Student: What surface does this nanobody cover?

Tutor: An exposed, largely hydrophobic stretch of beta sheet, with its neighboring helices and loops, on an RNase H type-1 domain-containing protein from Facklamia. All structures and binding effects here are computed, with no experimental test.

Student: The target sequence is: MLTIYMDAAFDPKTGEAGLAYVIIDGQSRQYNKYYCSKLMDNHQAEFVCLRQVLRDLLLVKSSLNQVLAIKTDSKIVADSFDKGYVKSNNYQAYLSEILQLADQFDLIFVTWLPEKKNRQADGLAKQALHRQGLVEVLS

The starting nanobody, our first template, is: QLQLVESGGGLVQAGGSMRLSCAASGSSADHGIGWHRQAPGKQRELVAAIAKEKTAQDDSVKGRFTISRDNTKNTVYLQMNSLKVEDTAVYYCARQHNRKGRKKTYWGQGTQVTVSS

Numbering is sequential along each chain, not an antibody scheme, and swaps are always in the binder. What about Q57->P + K103->H + T105->V? Q57 grazes target M1, while in CDR3, K103 touches target A102 and T105 meets D82 and F109.

Tutor: Computed binding holds level, so the template stays. H103 hydrogen-bonds to target F81's backbone, but V105 loses F109; the effects may cancel.

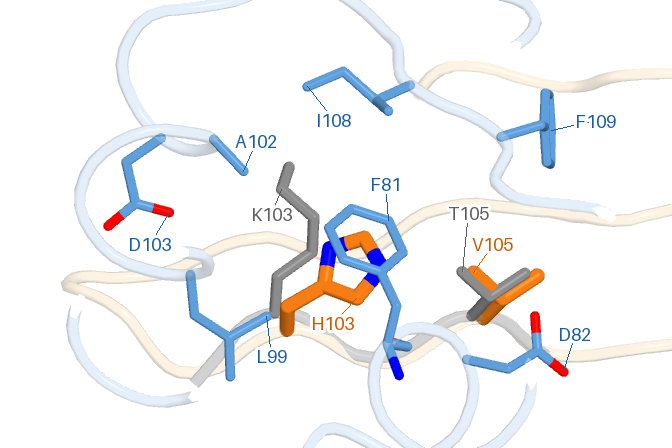
K103->H + T105->V near target F81 and D82, with old side chains gray, new ones orange and target residues blue. Dashes in these pictures mark polar contacts in a single prediction; the text goes by what most predictions agree on, which may be fewer bonds.

Student: And G34->V + A56->I + Q96->R? G34 in CDR1 grazes target F109, A56 in CDR2 touches V67, and Q96 in CDR3 meets L107 and hydrogen-bonds to I108's backbone.

Tutor: A large predicted loss. V34 and I56 add contacts, but R96 trades the I108 bond for one to target F81, and binder L46 leaves F109. Extra bulk may disturb the fit.

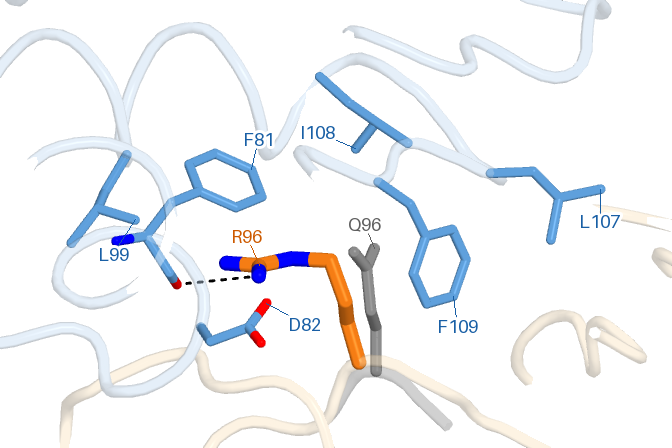
Q96->R near target F81, I108 and F109.

Student: What about G32->Q + G34->L + T105->Y? The glycines skim target L107 and F109, and T105 shares a backbone hydrogen bond with D82.

Tutor: Computed binding goes down sharply, leaving no reliable docking to explain why.

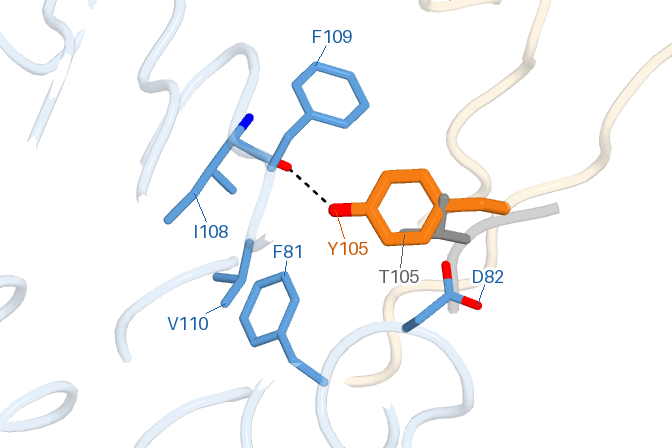
T105->Y near target F81, D82 and F109.

Student: Take A49->V + A56->Y + Q96->E. Both CDR2 alanines rest on target V67, and Q96 bonds to I108.

Tutor: This mutant is predicted to destabilize the complex greatly. Its placement is uncertain, so crowding at V67 is only a guess.

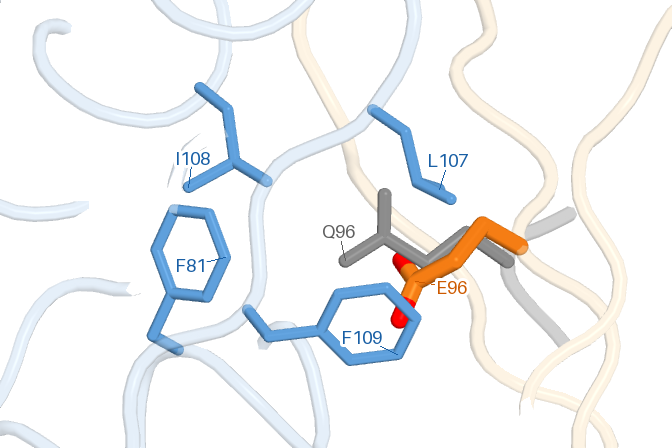
Q96->E near target L107 and I108.

Student: How about A49->S + K54->I + T105->E, at positions touching target V67, N65 and D82, respectively?

Tutor: The predicted loss is large, with no dependable pose. Glutamate might be repelled by target D82.

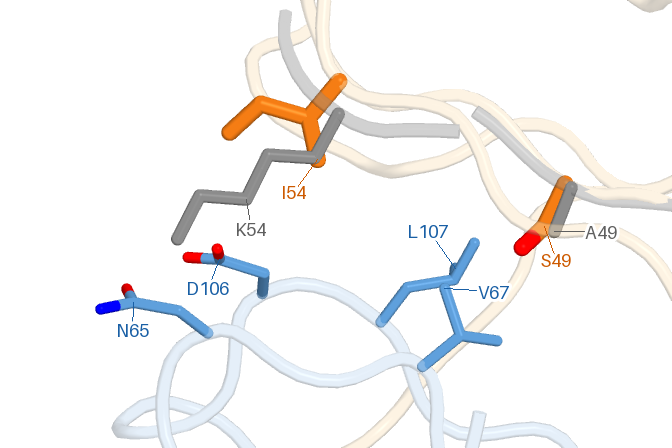
K54->I + A49->S near target N65 and V67, with the mutant laid onto the template's pose.

Student: And G32->P + D58->G + K103->E? G32 skims target L107, D58 touches M1, and K103 meets A102.

Tutor: Computed binding goes far down. The model settles on no clear arrangement, so contacts cannot identify the cause.

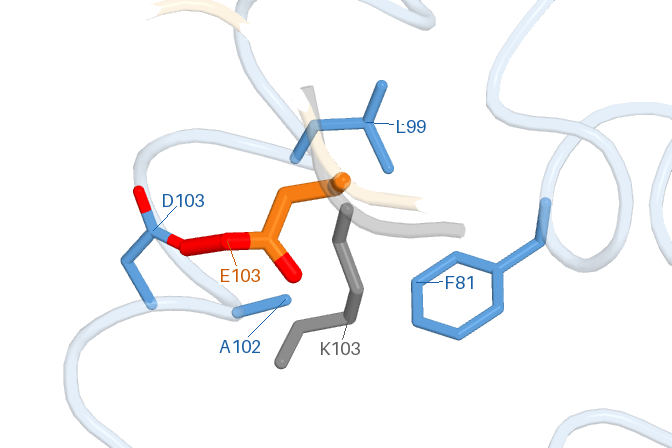
K103->E near target A102 and D103.

Student: What of K52->H + A56->Y + Q96->F? K52 in CDR2 forms a salt bridge with target D106, A56 touches V67, and Q96 bonds to I108.

Tutor: A predicted loss, with the binder sitting differently. Both aromatics reach target F109, but the salt bridge and hydrogen bond vanish. Added packing apparently fails to replace them.

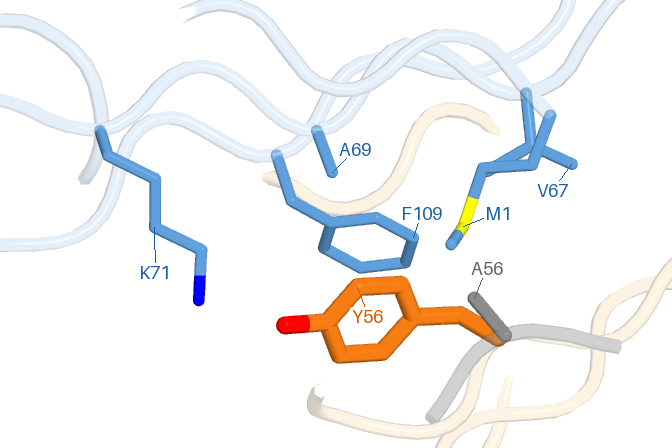
A56->Y near target V67, A69 and F109, with the old binder laid onto the new pose.

Student: And K52->I + K54->T + K103->H? These lysines contact target D106, N65 and A102.

Tutor: Computed binding is about unchanged, and the template stays. The salt bridge goes, but H103 bonds to target F81, and binder E53 and T105 gain hydrogen bonds to D106 and D82, perhaps compensating.

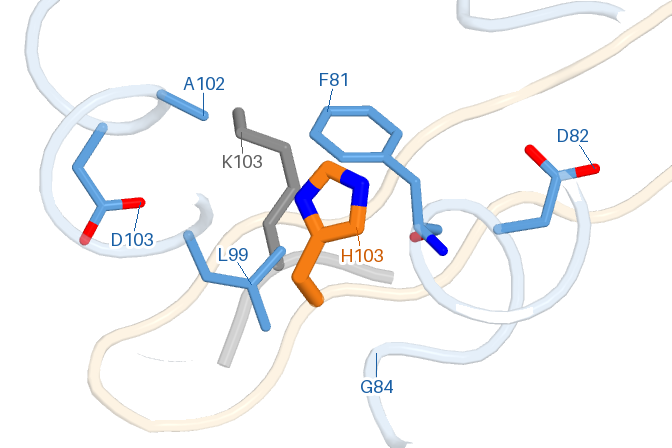
K103->H near target F81 and L99.

Student: Consider G34->K + K54->I + G101->L. G34 skims target F109, K54 touches N65, and G101 in CDR3 brushes the helix around L99.

Tutor: It is predicted to destabilize the complex severely, and no trustworthy pose emerges. Lysine may be too large and charged beside F109.

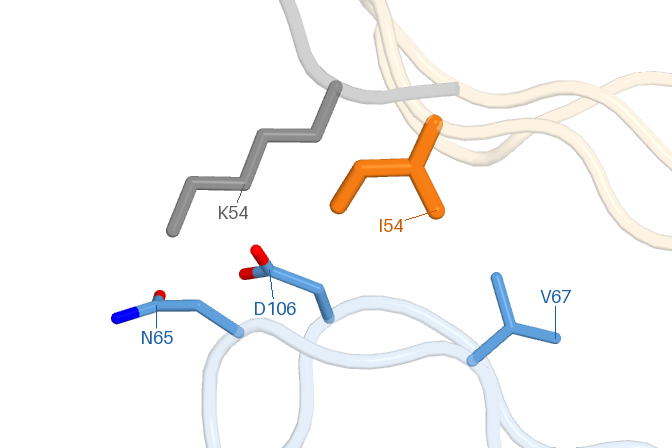
K54->I near target N65, V67 and D106.

Student: What about I33->M + K52->R + K104->E? I33 grazes target L107 and F109, K52 pairs with D106, and K104 leans on K83.

Tutor: Computed binding goes down. R52 keeps the salt bridge but packs less, and E104 hardly reaches K83. Looser packing may be responsible.

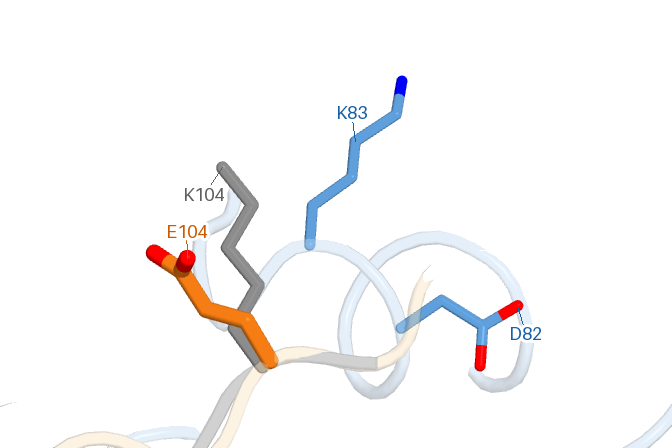
K104->E near target D82 and K83.

Student: And G34->S + I50->M + K103->I? G34 and I50 lightly touch target F109 and L107, and K103 meets A102.

Tutor: A large predicted loss. I103 adds hydrophobic contacts and S34 meets F109, but binder A94 leaves that ring and T105 loses its backbone bond to target D82. Even serine may crowd position 34.

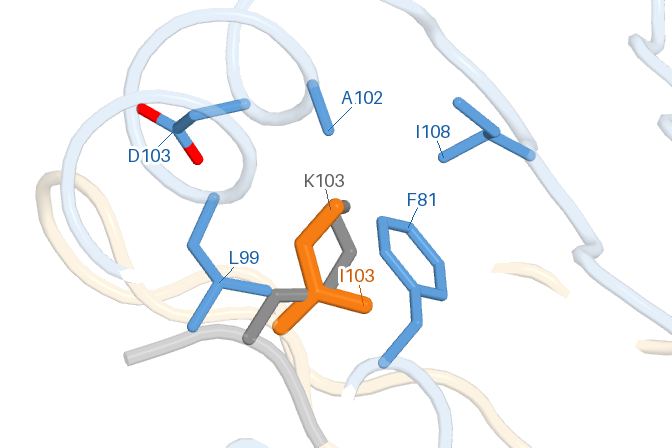
K103->I near target F81, L99 and A102.

Student: How does N98->R + K103->H + K104->R fare? In CDR3, N98 brushes target D103, while the lysines touch A102 and K83.

Tutor: Computed binding goes up, and this becomes the template. R98 hydrogen-bonds to the target backbone at A102 and F105, and H103 at F81 and G84, while R104 stays on K83. Earlier H103 mutants hold level, so R98 plausibly helps: arginine is long and suits exposed carbonyls. Its effect is not isolated, though.

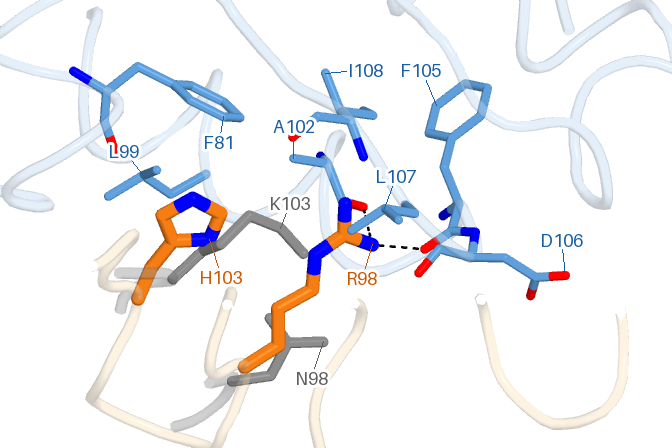
K103->H + N98->R near target F81, A102 and F105.

Student: From there, K54->W + A94->I + H103->L? K54 now only grazes target N65, A94 touches F109, and H103 bonds to F81 and G84.

Tutor: The predicted loss is large. W54 spreads across target N65, V67 and L107, but L103 loses both hydrogen bonds. That, or I94 crowding F109, may outweigh the new packing.

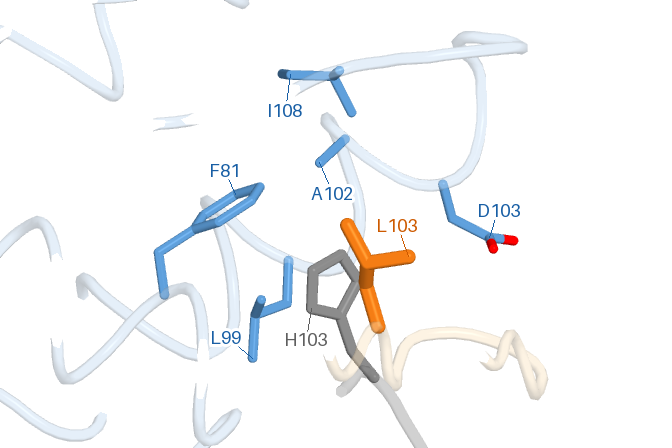
H103->L near target F81 and L99.

Student: And G32->A + G34->R + K52->R? The glycines skim target L107 and F109, and K52 pairs with D106.

Tutor: Computed binding goes down steeply, without a credible pose. Lack of room at position 34 is again a possible cause.

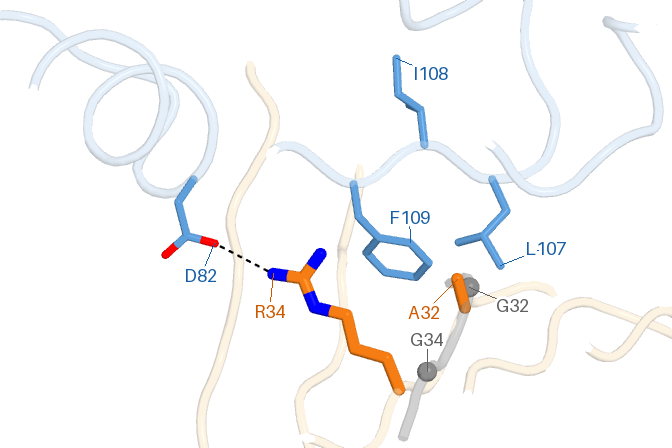
G34->R + G32->A near target L107 and F109.

Student: What about A51->N + H103->N + R104->E? A51 rests on target D106 and L107, H103 bonds to F81 and G84, and R104 touches K83.

Tutor: No real change is predicted, so the template stays. N103 preserves both bonds, suggesting they matter more than the ring. N51 bonds to D106's backbone, perhaps offsetting E104's fainter contact.

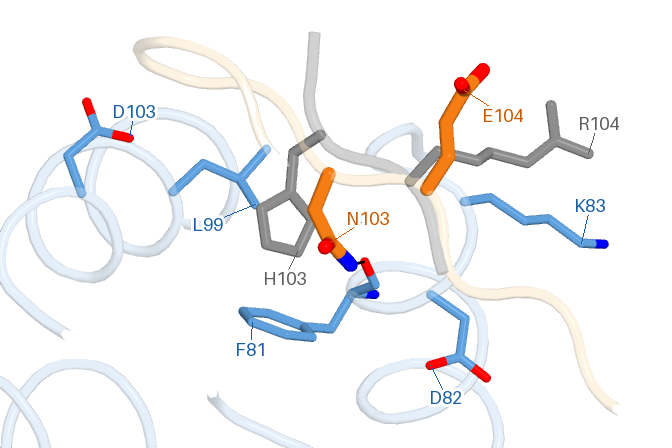
H103->N + R104->E near target F81, D82 and K83.

Student: And I33->F + A51->G + T105->Y? I33 grazes target L107 and F109, A51 touches D106 and L107, and T105 meets D82 and F109.

Tutor: This is predicted to stabilize the complex and becomes the template. Y105 keeps the D82 bond, nestles against target F81 and F109, and hydrogen-bonds to I108's backbone. F33 and G51 make little contact, though glycine may permit binder K52's new backbone bond to D106. Tyrosine seems to suit this aromatic site, so its earlier loss may stem from the accompanying glycine swaps.

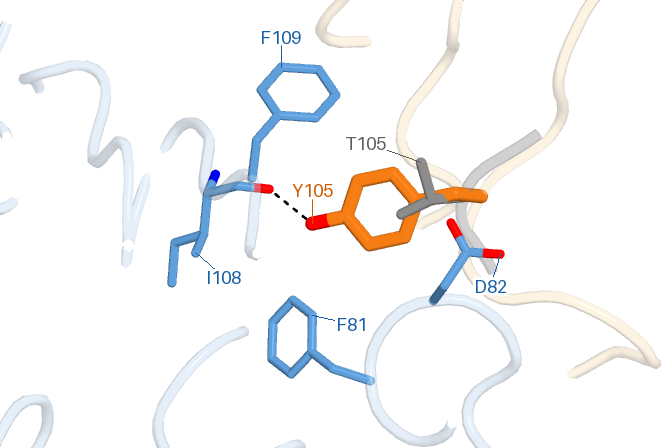
T105->Y near target F81, D82, I108 and F109.

Student: What of A49->M + Q57->I + R104->E? A49 touches target V67 and Q57 grazes M1. R104 now forms a salt bridge with target D103, touches L99 and bonds to the D82 and K83 backbones.

Tutor: A large predicted loss. M49 gains contacts, but binder A56 leaves V67, and E104 loses arginine's interactions. Crowding may contribute, as may losing a salt bridge that the previous template lacks.

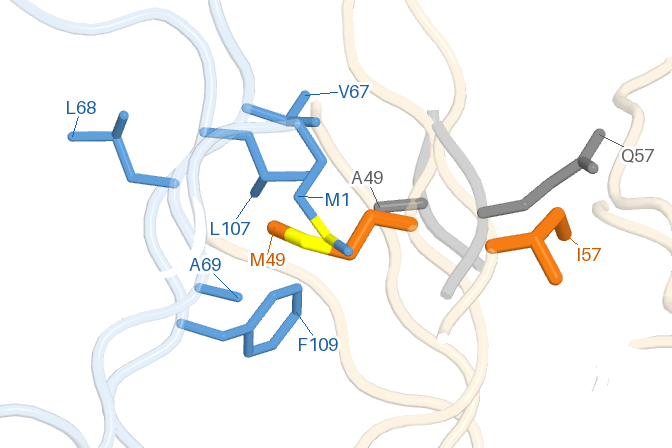
A49->M + Q57->I near target M1, V67 and F109.

Student: Which design comes out best?

Tutor: The one carrying I33->F + A51->G + N98->R + K103->H + K104->R + T105->Y, a large predicted gain over the start, with a confidently modeled interface: QLQLVESGGGLVQAGGSMRLSCAASGSSADHGFGWHRQAPGKQRELVAAIGKEKTAQDDSVKGRFTISRDNTKNTVYLQMNSLKVEDTAVYYCARQHRRKGRHRYYWGQGTQVTVSS

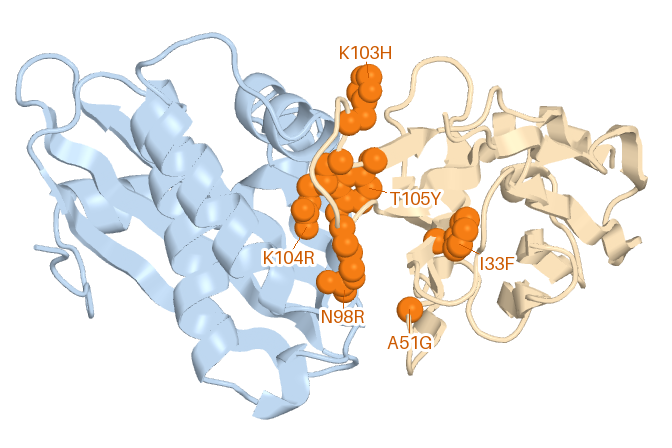
The final complex, with the target pale blue, the binder pale orange and side chains that differ from the start as orange spheres.

Student: So what does this target want from a binder?

Tutor: The predictions favor close packing over target V67, L107 and F109, bordered by hydrogen bonds to exposed backbone. Binder framework residues H36 and L46 cover F109, while CDR3 supplies glutamine at 96, long, positively charged arginines at 98 and 104, and a tyrosine at 105 that both packs and bonds. Polar histidine or asparagine appears to suit 103, although in the final model H103 rests on target K83 instead of bonding to F81.

They also favor keeping binder G34, A49 and A56 small. Every mutant that alters one of them, or Q96, shows a predicted loss, though grouped swaps leave individual blame uncertain. Bulk over the sheet is the thing to avoid, since computed binding can go down there even as contacts are added.